Nanobody mutations against a Mycobacterium TIGR03086 family protein

Target, a TIGR03086 family protein from Mycobacterium (possibly a single domain): MTDWDMPVATVLGSMPAAQAIGIITYSTLIHSWDLAVAIDQPVEFDVSEAALAEAVGSQLVPALQPQGMFGPEVEVGTDASPTERVVAFSGRNPL

Starting nanobody, numbered sequentially along the chain: QVQLVESGGGLVQAGGSLRLSCAASGNIPSYYTMGWYRQTPGSQRELVATITLGRFTGAGNTNYVDSVKGRFTISGDNAKNTVYLQMSSLKPEDTAVYYCNLQFFNFLPLKDYDYWGQGTQVTVSS

In silico complex, binder last:
């Protein structure tokens, strides 16, 4: 067992530290996007941010949809950026 | 469960070209790495090339072992969960069994997954 396997307390319960960090990072990226839209200054995730958001979000979003924490995936066009696809998967409308 | 099916191996003369394909099926994750490894008898399996694939991010970063740079090209087709290795300027030392690999990190629960194909023989005659 490594330090990353040690349980930590979160608002979602006790979980391994690596999992908690992934959830926090995903939430931060998504909320940063929400804030950017709210102030009319849209942002694009860089390659690493988009990859992390996809890797974590593709598993986290379906797990939390039954609890009402995310809406259904929003349809986007074939020209959508990786950022738009990632946030649309979470139920946000990037268009 | 992920299954990998390689194709495209065979016998080719030195200086020739060959294209390997690997199709993944089963429970394919949204973001993963596929690649090719090769092995000769008595040696450990050697990395040849990798590529990242994402449903949202598309085909991404590639990586190659130095001995194949400029001669081999890895590419991916996200829609088919398939990767290709275009092998050009083949040399006798490229003779090996080529294995397709798929790796991903599962977040819930935390676990690394690692899947291998059965291998396809590539033989380069002088």
């Amino acid at each position: 067992m490594t330090d990353w396997d040690m349980p930590v307390a979160t608002v979602l319960g006790s979980m391994p530290a690596a999992q908690a960090i992934g959830i926090i990072t995903y939430s931060t990226l998504i909320h940063s996007w929400d804030l950017a839209v709210a102030i009319d200054q849209p942002v694009e995730f860089d390659v690493s941010e988009a990859a992390l958001a996809e890797a974590v979000g593709s598993q986290l979003v379906p797990a939390l949809q039954p609890q009402g924490m995310f809406g259904p995936e929003v349809e986007v066009g074939t020209d959508a950026s990786p950022t738009e696809r990632v946030v649309a998967f979470s139920g946000r409308n990037p268009l | 469960q992920v299954q990998l099916v390689e194709s495209g191996g065979g016998l080719v003369q030195a200086g020739g070209s060959l294209r390997l394909s690997c199709a993944a099926s089963g429970n394919i994750p949204s973001y993963y790495t596929m690649g090719w490894y090769r092995q000769t008898p008595g040696s450990q399996r050697e990395l040849v090339a990798t590529i990242t694939l994402g449903r949202f991010t598309g085909a991404g970063n590639t990586n190659y072992v130095d001995s194949v740079k400029g001669r081999f090209t890895i590419s991916g087709d996200n829609a088919k969960n398939t990767v290709y290795l275009q092998m050009s300027s083949l040399k006798p030392e490229d003779t090996a069994v080529y294995y397709c690999n798929l790796q991903f990190f599962n977040f819930l629960p935390l676990k690394d997954y690692d899947y291998w194909g059965q291998g396809t023989q590539v033989t380069v005659s002088s």

All structures and changes in binding here come from prediction, not measurement.

1. Q: The nanobody's Ser30 (CDR1) hydrogen-bonds to target Glu54, its Arg55 (CDR2) forms a salt bridge with target Glu73, and its Leu110 (CDR3) rests on target Pro16, Ala18 and Gln19. Is S30R/R55M/L110Y likely to strengthen binding?

A: No, it probably weakens it greatly. No reliable complex emerges. Methionine cannot keep the salt bridge and the other replacements add bulk, but their effects cannot be separated.

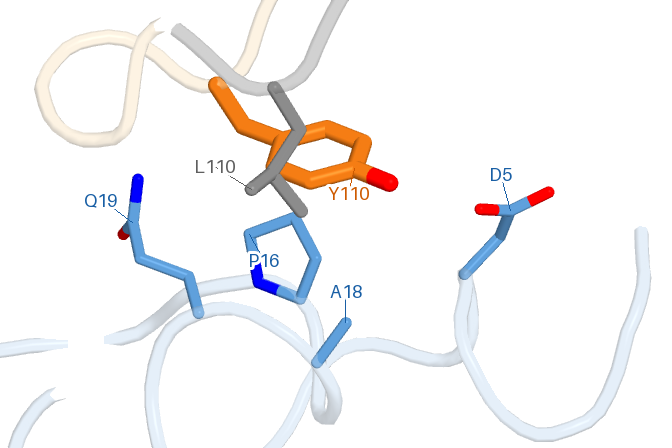
L110Y near target Pro16, Ala18 and Gln19, with the old side chain gray, the new one orange and target residues blue. In every panel, a dashed line is a polar contact in that particular model; the text goes by what most predictions agree on, which may be fewer bonds.

2. Q: Beside Arg55 and its salt bridge, the nanobody's Phe56 lies against target Glu54, Arg85, Val86 and Phe89. Is R55I/F56K deleterious to binding?

A: Yes, it is predicted to be highly deleterious, and the mutant cannot be placed with confidence. Losing the salt bridge and putting a charge into a largely hydrophobic patch could both contribute.

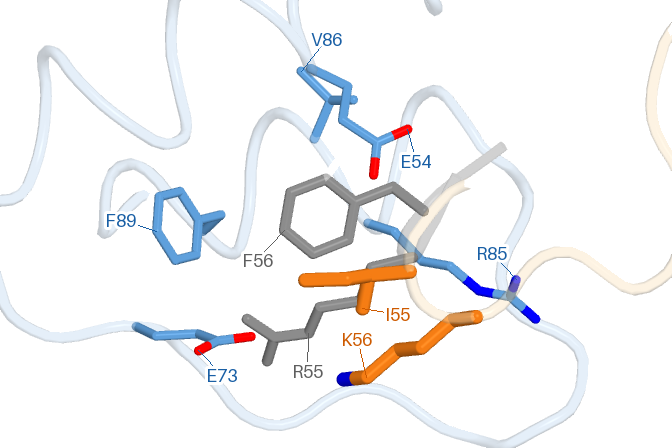
R55I/F56K laid onto the earlier design's pose, with target Glu54, Glu73, Arg85, Val86 and Phe89.

3. Q: The nanobody's Gly54 grazes target Glu54, Phe56 occupies the Val86/Phe89 patch, and Phe107 (CDR3) contacts target Gln19, Gly22, Ile23, Val56 and Gln59. In which direction does G54A/F56L/F107Y shift affinity?

A: Upward; affinity likely rises, and this mutant becomes the incumbent. Ala54 stays peripheral, while Leu56 keeps the patch and adds a backbone hydrogen bond to target Arg85. Tyr107 reaches target Leu12, Met15 and Leu60 and hydrogen-bonds to the Gln19 backbone. Either Leu56 or Tyr107 may fit better, though neither is tested alone.

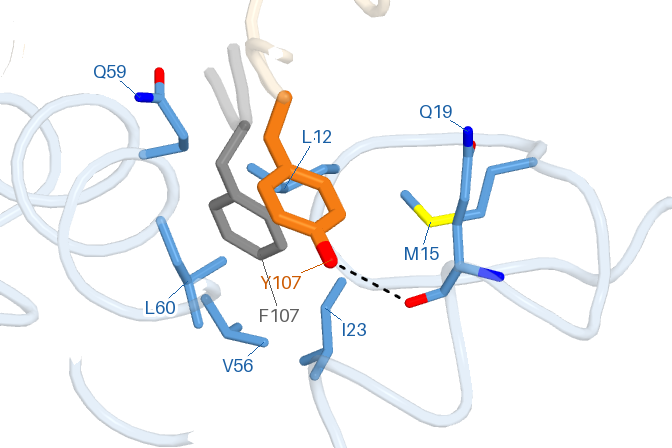
F107Y, with the old binder laid onto the new pose, among target Leu12, Met15, Gln19, Ile23, Val56, Gln59 and Leu60.

4. Q: The incumbent's Leu56 nestles against target Glu54, Arg85, Val86 and Phe89. With L56Y, is binding tightened or loosened?

A: Much loosened, according to the prediction, which finds no dependable pose. Since phenylalanine fits here in the starting design, tyrosine's hydroxyl may be too long or too polar for the site.

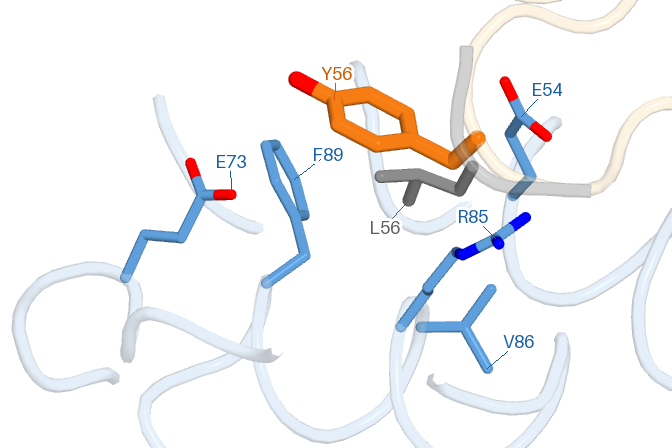
L56Y with target Glu54, Glu73, Arg85, Val86 and Phe89.

5. Q: The nanobody's Asn106 only brushes target Gln59. Is N106R likely to strengthen binding?

A: No, it is probably neutral, and the incumbent stays. Arg106 is just as marginal a contact, which suggests that its charge finds no partner.

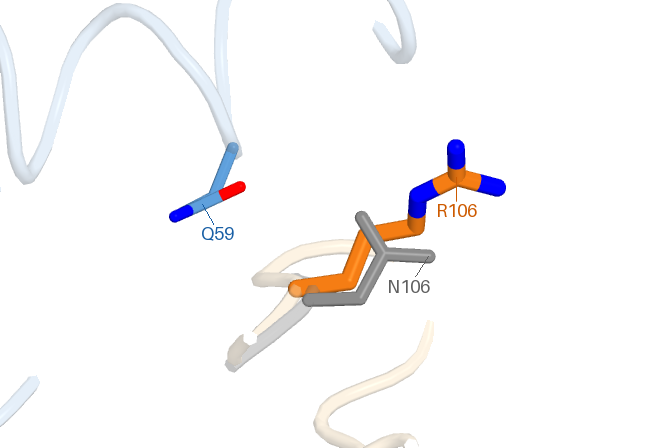
N106R beside target Gln59.

6. Q: In the incumbent, Leu110 leans on target Met15. Is L110G deleterious to binding?

A: No; it is predicted to be advantageous and is carried forward. Gly110 hardly meets the target and Tyr107 loses its bond to the Gln19 backbone, but the nanobody's Ser30, Tyr31 and Thr57 gain contacts with target Glu54, Ala51 and Pro82, respectively. A smaller, more flexible residue may let the loops settle differently.

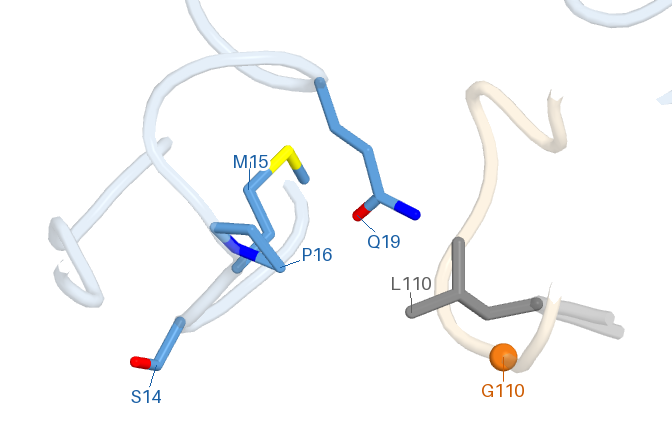
L110G near target Ser14, Met15, Pro16 and Gln19.

7. Q: The nanobody's Leu108 covers target Gln59, Leu60 and Ala63. In which direction does L108Q shift affinity?

A: Downward; affinity likely drops, so Leu108 stays. Gln108 makes no lasting contact, and nearby Phe105 lets go of target Ala18 and Gln59. A polar amide probably suits the nonpolar Leu60 and Ala63 poorly.

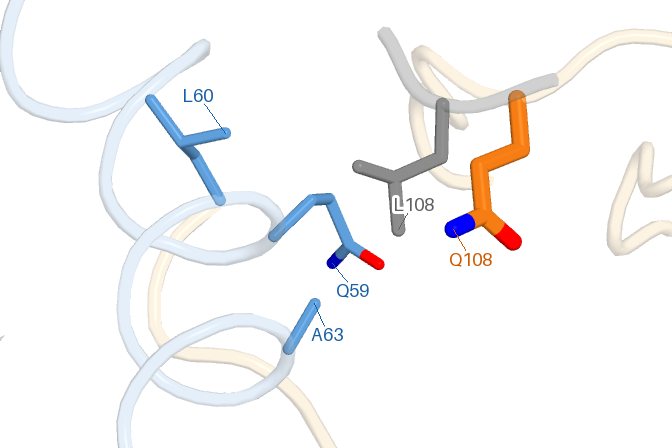
L108Q with target Gln59, Leu60 and Ala63.

8. Q: The nanobody's Ser30 hydrogen-bonds to target Glu54, its Ala54 skims that residue, and its Leu56 fills the Val86/Phe89 patch. With S30A/A54Y/L56I, is binding tightened or loosened?

A: Sharply loosened, as modelled. Tyr54 gains packing on target Ala51 and Glu54, and Ile56 keeps leucine's partners. However, Ala30 cannot make the hydrogen bond, Tyr31 loses Ala51 and Glu54, and the Arg55 salt bridge disappears. Tyr54 may displace Tyr31, but no mutation is isolated.

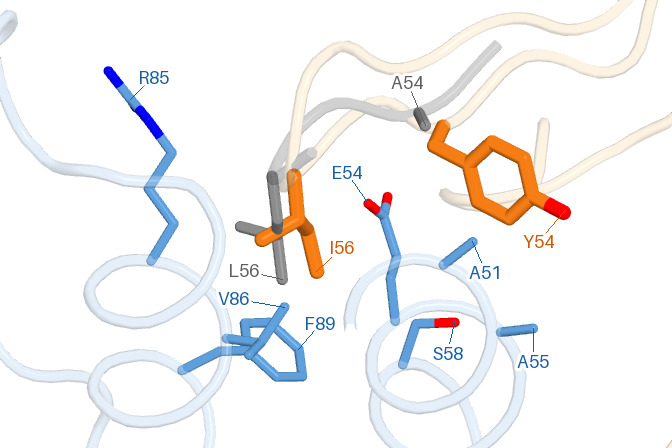
A54Y and L56I with target Ala51, Glu54, Arg85, Val86 and Phe89.

9. Q: The nanobody's Tyr31 lies on target Ala51, Glu54 and Ala55, its Phe105 on Ala18 and Gln19, and its Tyr107 on Gly22, Ala55, Val56 and Gln59. Is Y31R/F105W/Y107L likely to strengthen binding?

A: No, it probably weakens it. Arg31 keeps the same partners, Trp105 shifts toward target Ala55 and Val56, and Leu107 packs only against Ile23 and Gln59. Leu108 also loses Gln59 and Ala63, so the rearranged CDR3 may fit less well.

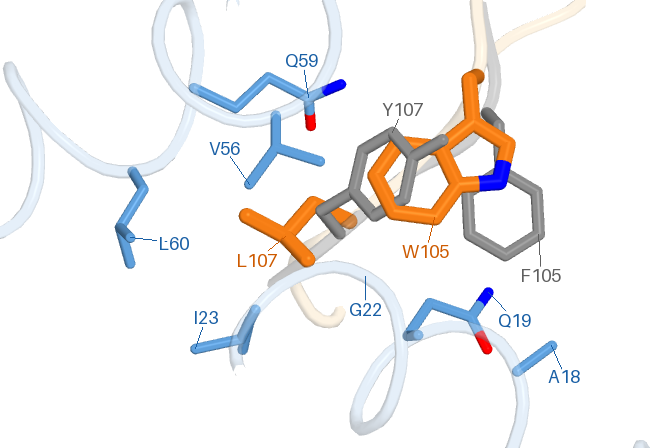
F105W and Y107L with target Ala18, Gln19, Gly22, Ile23, Val56 and Gln59.

10. Q: The incumbent's Ser30 bonds to target Glu54, its Leu56 meets Val86 and Phe89, and its Asn106 makes a backbone hydrogen bond to Gln19. Is S30R/L56N/N106D deleterious to binding?

A: Yes, severely so in the prediction, which yields no trustworthy complex. Polar asparagine in the hydrophobic patch is a plausible cause, though Arg30 also appears in the unplaced first mutant.

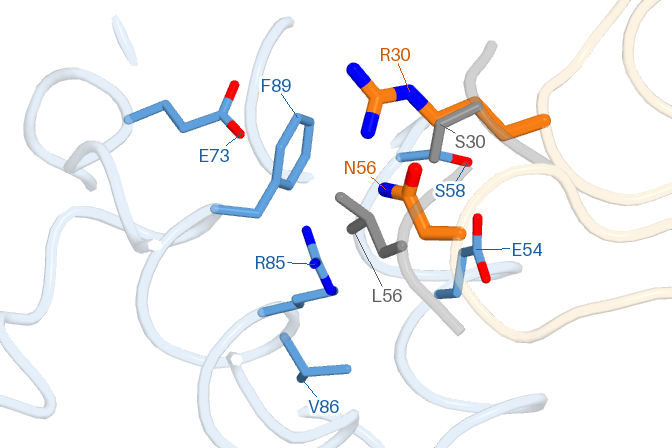
S30R and L56N with target Glu54, Ser58, Arg85, Val86 and Phe89.

11. Q: The nanobody's Tyr107 sits against target Gly22, Ala55, Val56 and Gln59. In which direction does Y107W shift affinity?

A: Neither direction; affinity is likely about unchanged, and Tyr107 stays. Trp107 reaches target Gln19 and Leu52 and keeps the backbone bond to Gln59, while Tyr31, Phe105 and Leu108 each give up some packing. The gains and losses may cancel.

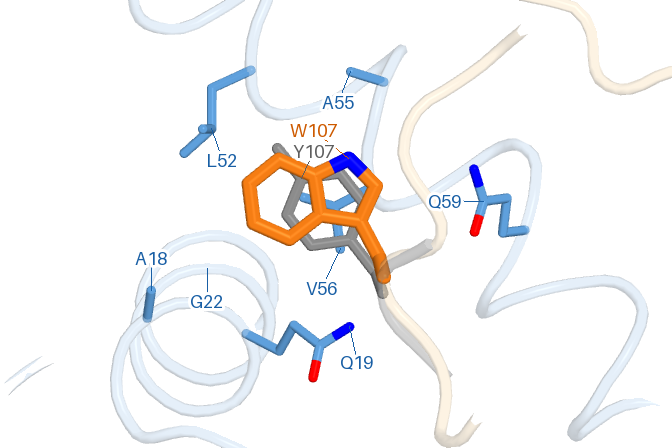
Y107W among target Gln19, Gly22, Leu52, Val56 and Gln59.

12. Q: The nanobody's Tyr31 spans target Ala51, Glu54 and Ala55. With Y31L, is binding tightened or loosened?

A: Seemingly neither, in the model, so the incumbent stands. Leu31 loses Ala51, but the nanobody's Pro29 meets target Gln59 and Ser30 gains a backbone bond to target Ser58, perhaps compensating. A ring appears optional here.

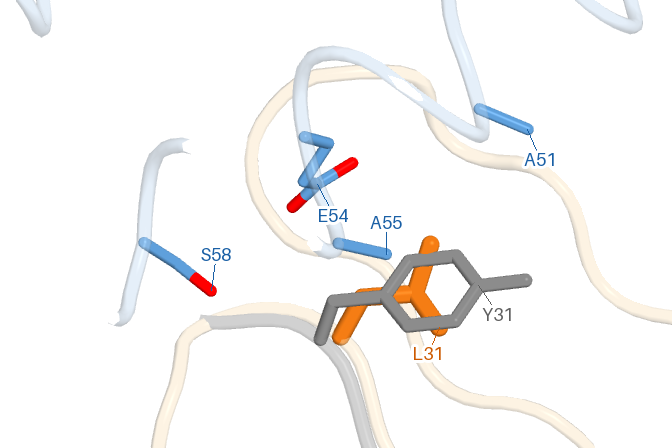
Y31L with target Ala51, Glu54, Ala55 and Ser58.

13. Q: The nanobody's Pro29 touches target Ser58, its Leu56 the Val86/Phe89 patch, and its Phe104 target Gln59. Is P29N/L56K/F104R likely to strengthen binding?

A: No, it probably weakens it greatly. Asn29 and Arg104 keep their partners. Lys56 takes over the salt bridge to target Glu73 from Arg55 but leaves Arg85 and Val86, which may be a poor trade for hydrophobic packing.

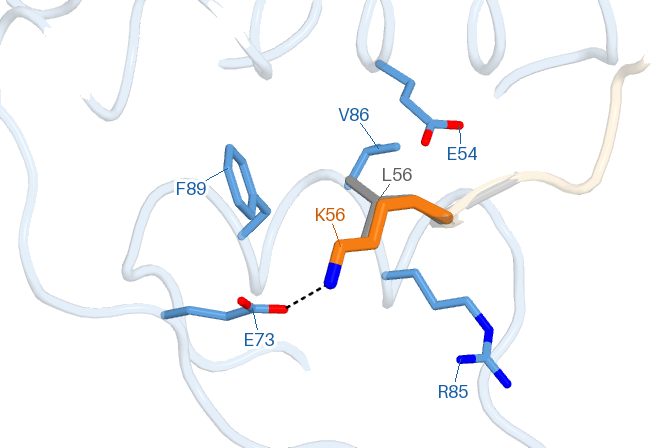
L56K with target Glu54, Glu73, Arg85, Val86 and Phe89.

14. Q: The nanobody's Asn106 makes a backbone bond to target Gln19, and its Pro109 scarcely reaches target Leu12. Is N106S/P109A deleterious to binding?

A: No; it is computed to be advantageous and becomes the incumbent. Neither new residue makes much contact, but Tyr107 gains a backbone bond to target Gln19 and Ser30 a hydrogen bond to target Ser58. The Arg55 salt bridge and Phe104's packing on Gln59 are lost. The benefit may come indirectly, through the shape of CDR3.

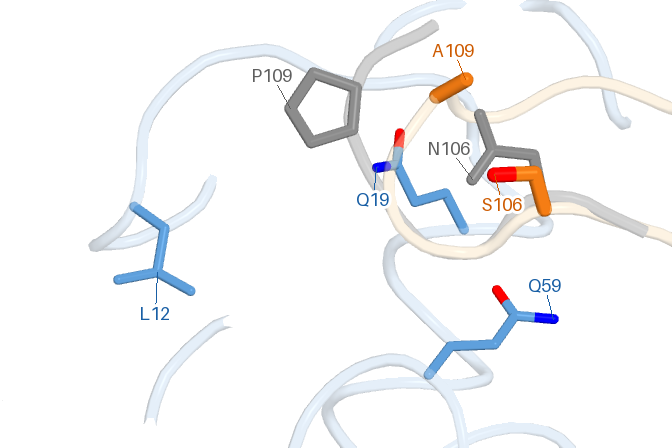
N106S/P109A near target Leu12, Gln19 and Gln59.

15. Q: The incumbent's Ser30 bonds to target Glu54 and Ser58, its Tyr31 covers Ala51, Glu54 and Ala55, and its Leu56 lies on Val86 and Phe89. In which direction does S30K/Y31N/L56T shift affinity?

A: Downward; affinity likely drops steeply. Lys30 loses serine's hydrogen bonds and Asn31 loses Ala51. Thr56 hydrogen-bonds to target Glu54 but leaves Val86 and Phe89, while Thr57 loses its hold on Glu54. The new bond probably cannot repay these losses.

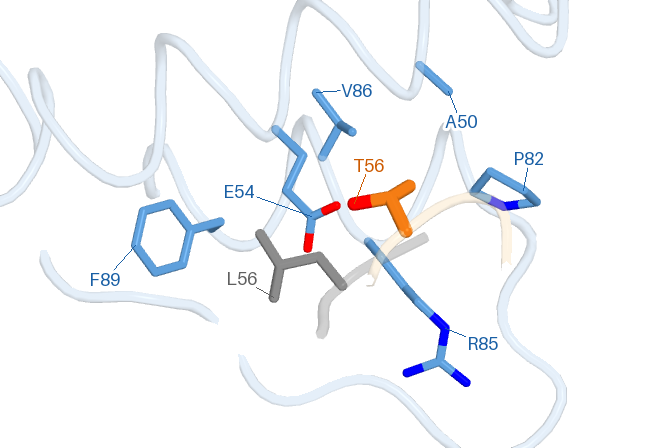
L56T with target Ala50, Glu54, Pro82, Arg85, Val86 and Phe89.

16. Q: The nanobody's Tyr31 rests on target Ala51, Glu54 and Ala55, while its Ser106 grazes target Gln59. With Y31W/S106A, is binding tightened or loosened?

A: Greatly loosened, by the look of the prediction. Trp31 loses Ala51, Ala106 remains marginal, and Phe105 and Leu108 lose packing on target Ala18, Gln59 and Leu60. Leu31 loses Ala51 harmlessly, so tryptophan's bulk or a shift in CDR3 is the likelier cause.

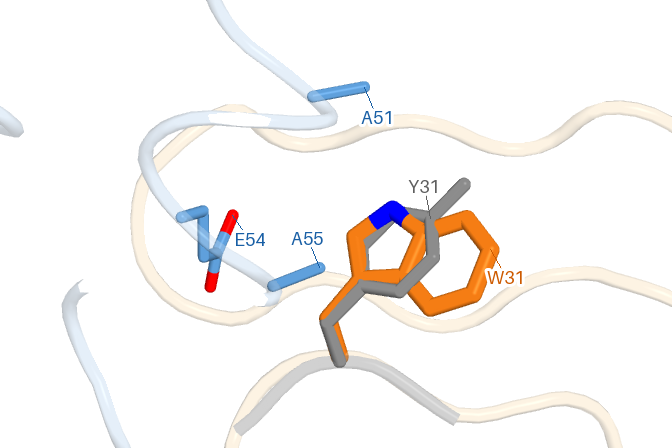
Y31W with target Ala51, Glu54 and Ala55.

The best design is mutant 14, carrying G54A/F56L/N106S/F107Y/P109A/L110G. It has a confidently modelled interface and is predicted to bind far better than the starting nanobody.

Final sequence: QVQLVESGGGLVQAGGSLRLSCAASGNIPSYYTMGWYRQTPGSQRELVATITLARLTGAGNTNYVDSVKGRFTISGDNAKNTVYLQMSSLKPEDTAVYYCNLQFFSYLAGKDYDYWGQGTQVTVSS

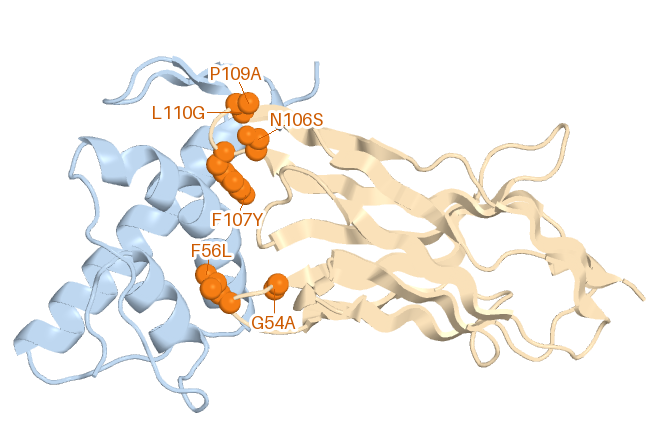
The final complex, with the target pale blue, the nanobody pale orange and side chains that differ from the start as orange spheres.

The predictions favor a binder that surrounds target Glu54 with hydrogen bonds, from Ser30, Thr57 and the backbone at 55 to 57, and covers the nonpolar surfaces nearby. Position 56 does best with leucine against target Val86 and Phe89. Tyrosine is strongly disfavored there, and every mutant with a polar or charged residue or isoleucine at 56 fares badly, though always alongside other mutations. Position 31 accepts tyrosine or leucine over target Ala55. The salt bridge to target Glu73 appears dispensable.

In CDR3, the predictions favor Phe105 on target Ala18 and Gln19, tyrosine or tryptophan at 107 against target Gly22, Val56 and Gln59, and leucine at 108 on target Leu60 and Ala63. Glycine is favored at 110, as is the pair Ser106 and Ala109. They argue against glutamine at 108 and, less certainly, against replacing Ser30 or adding bulk at binder positions 31 and 54.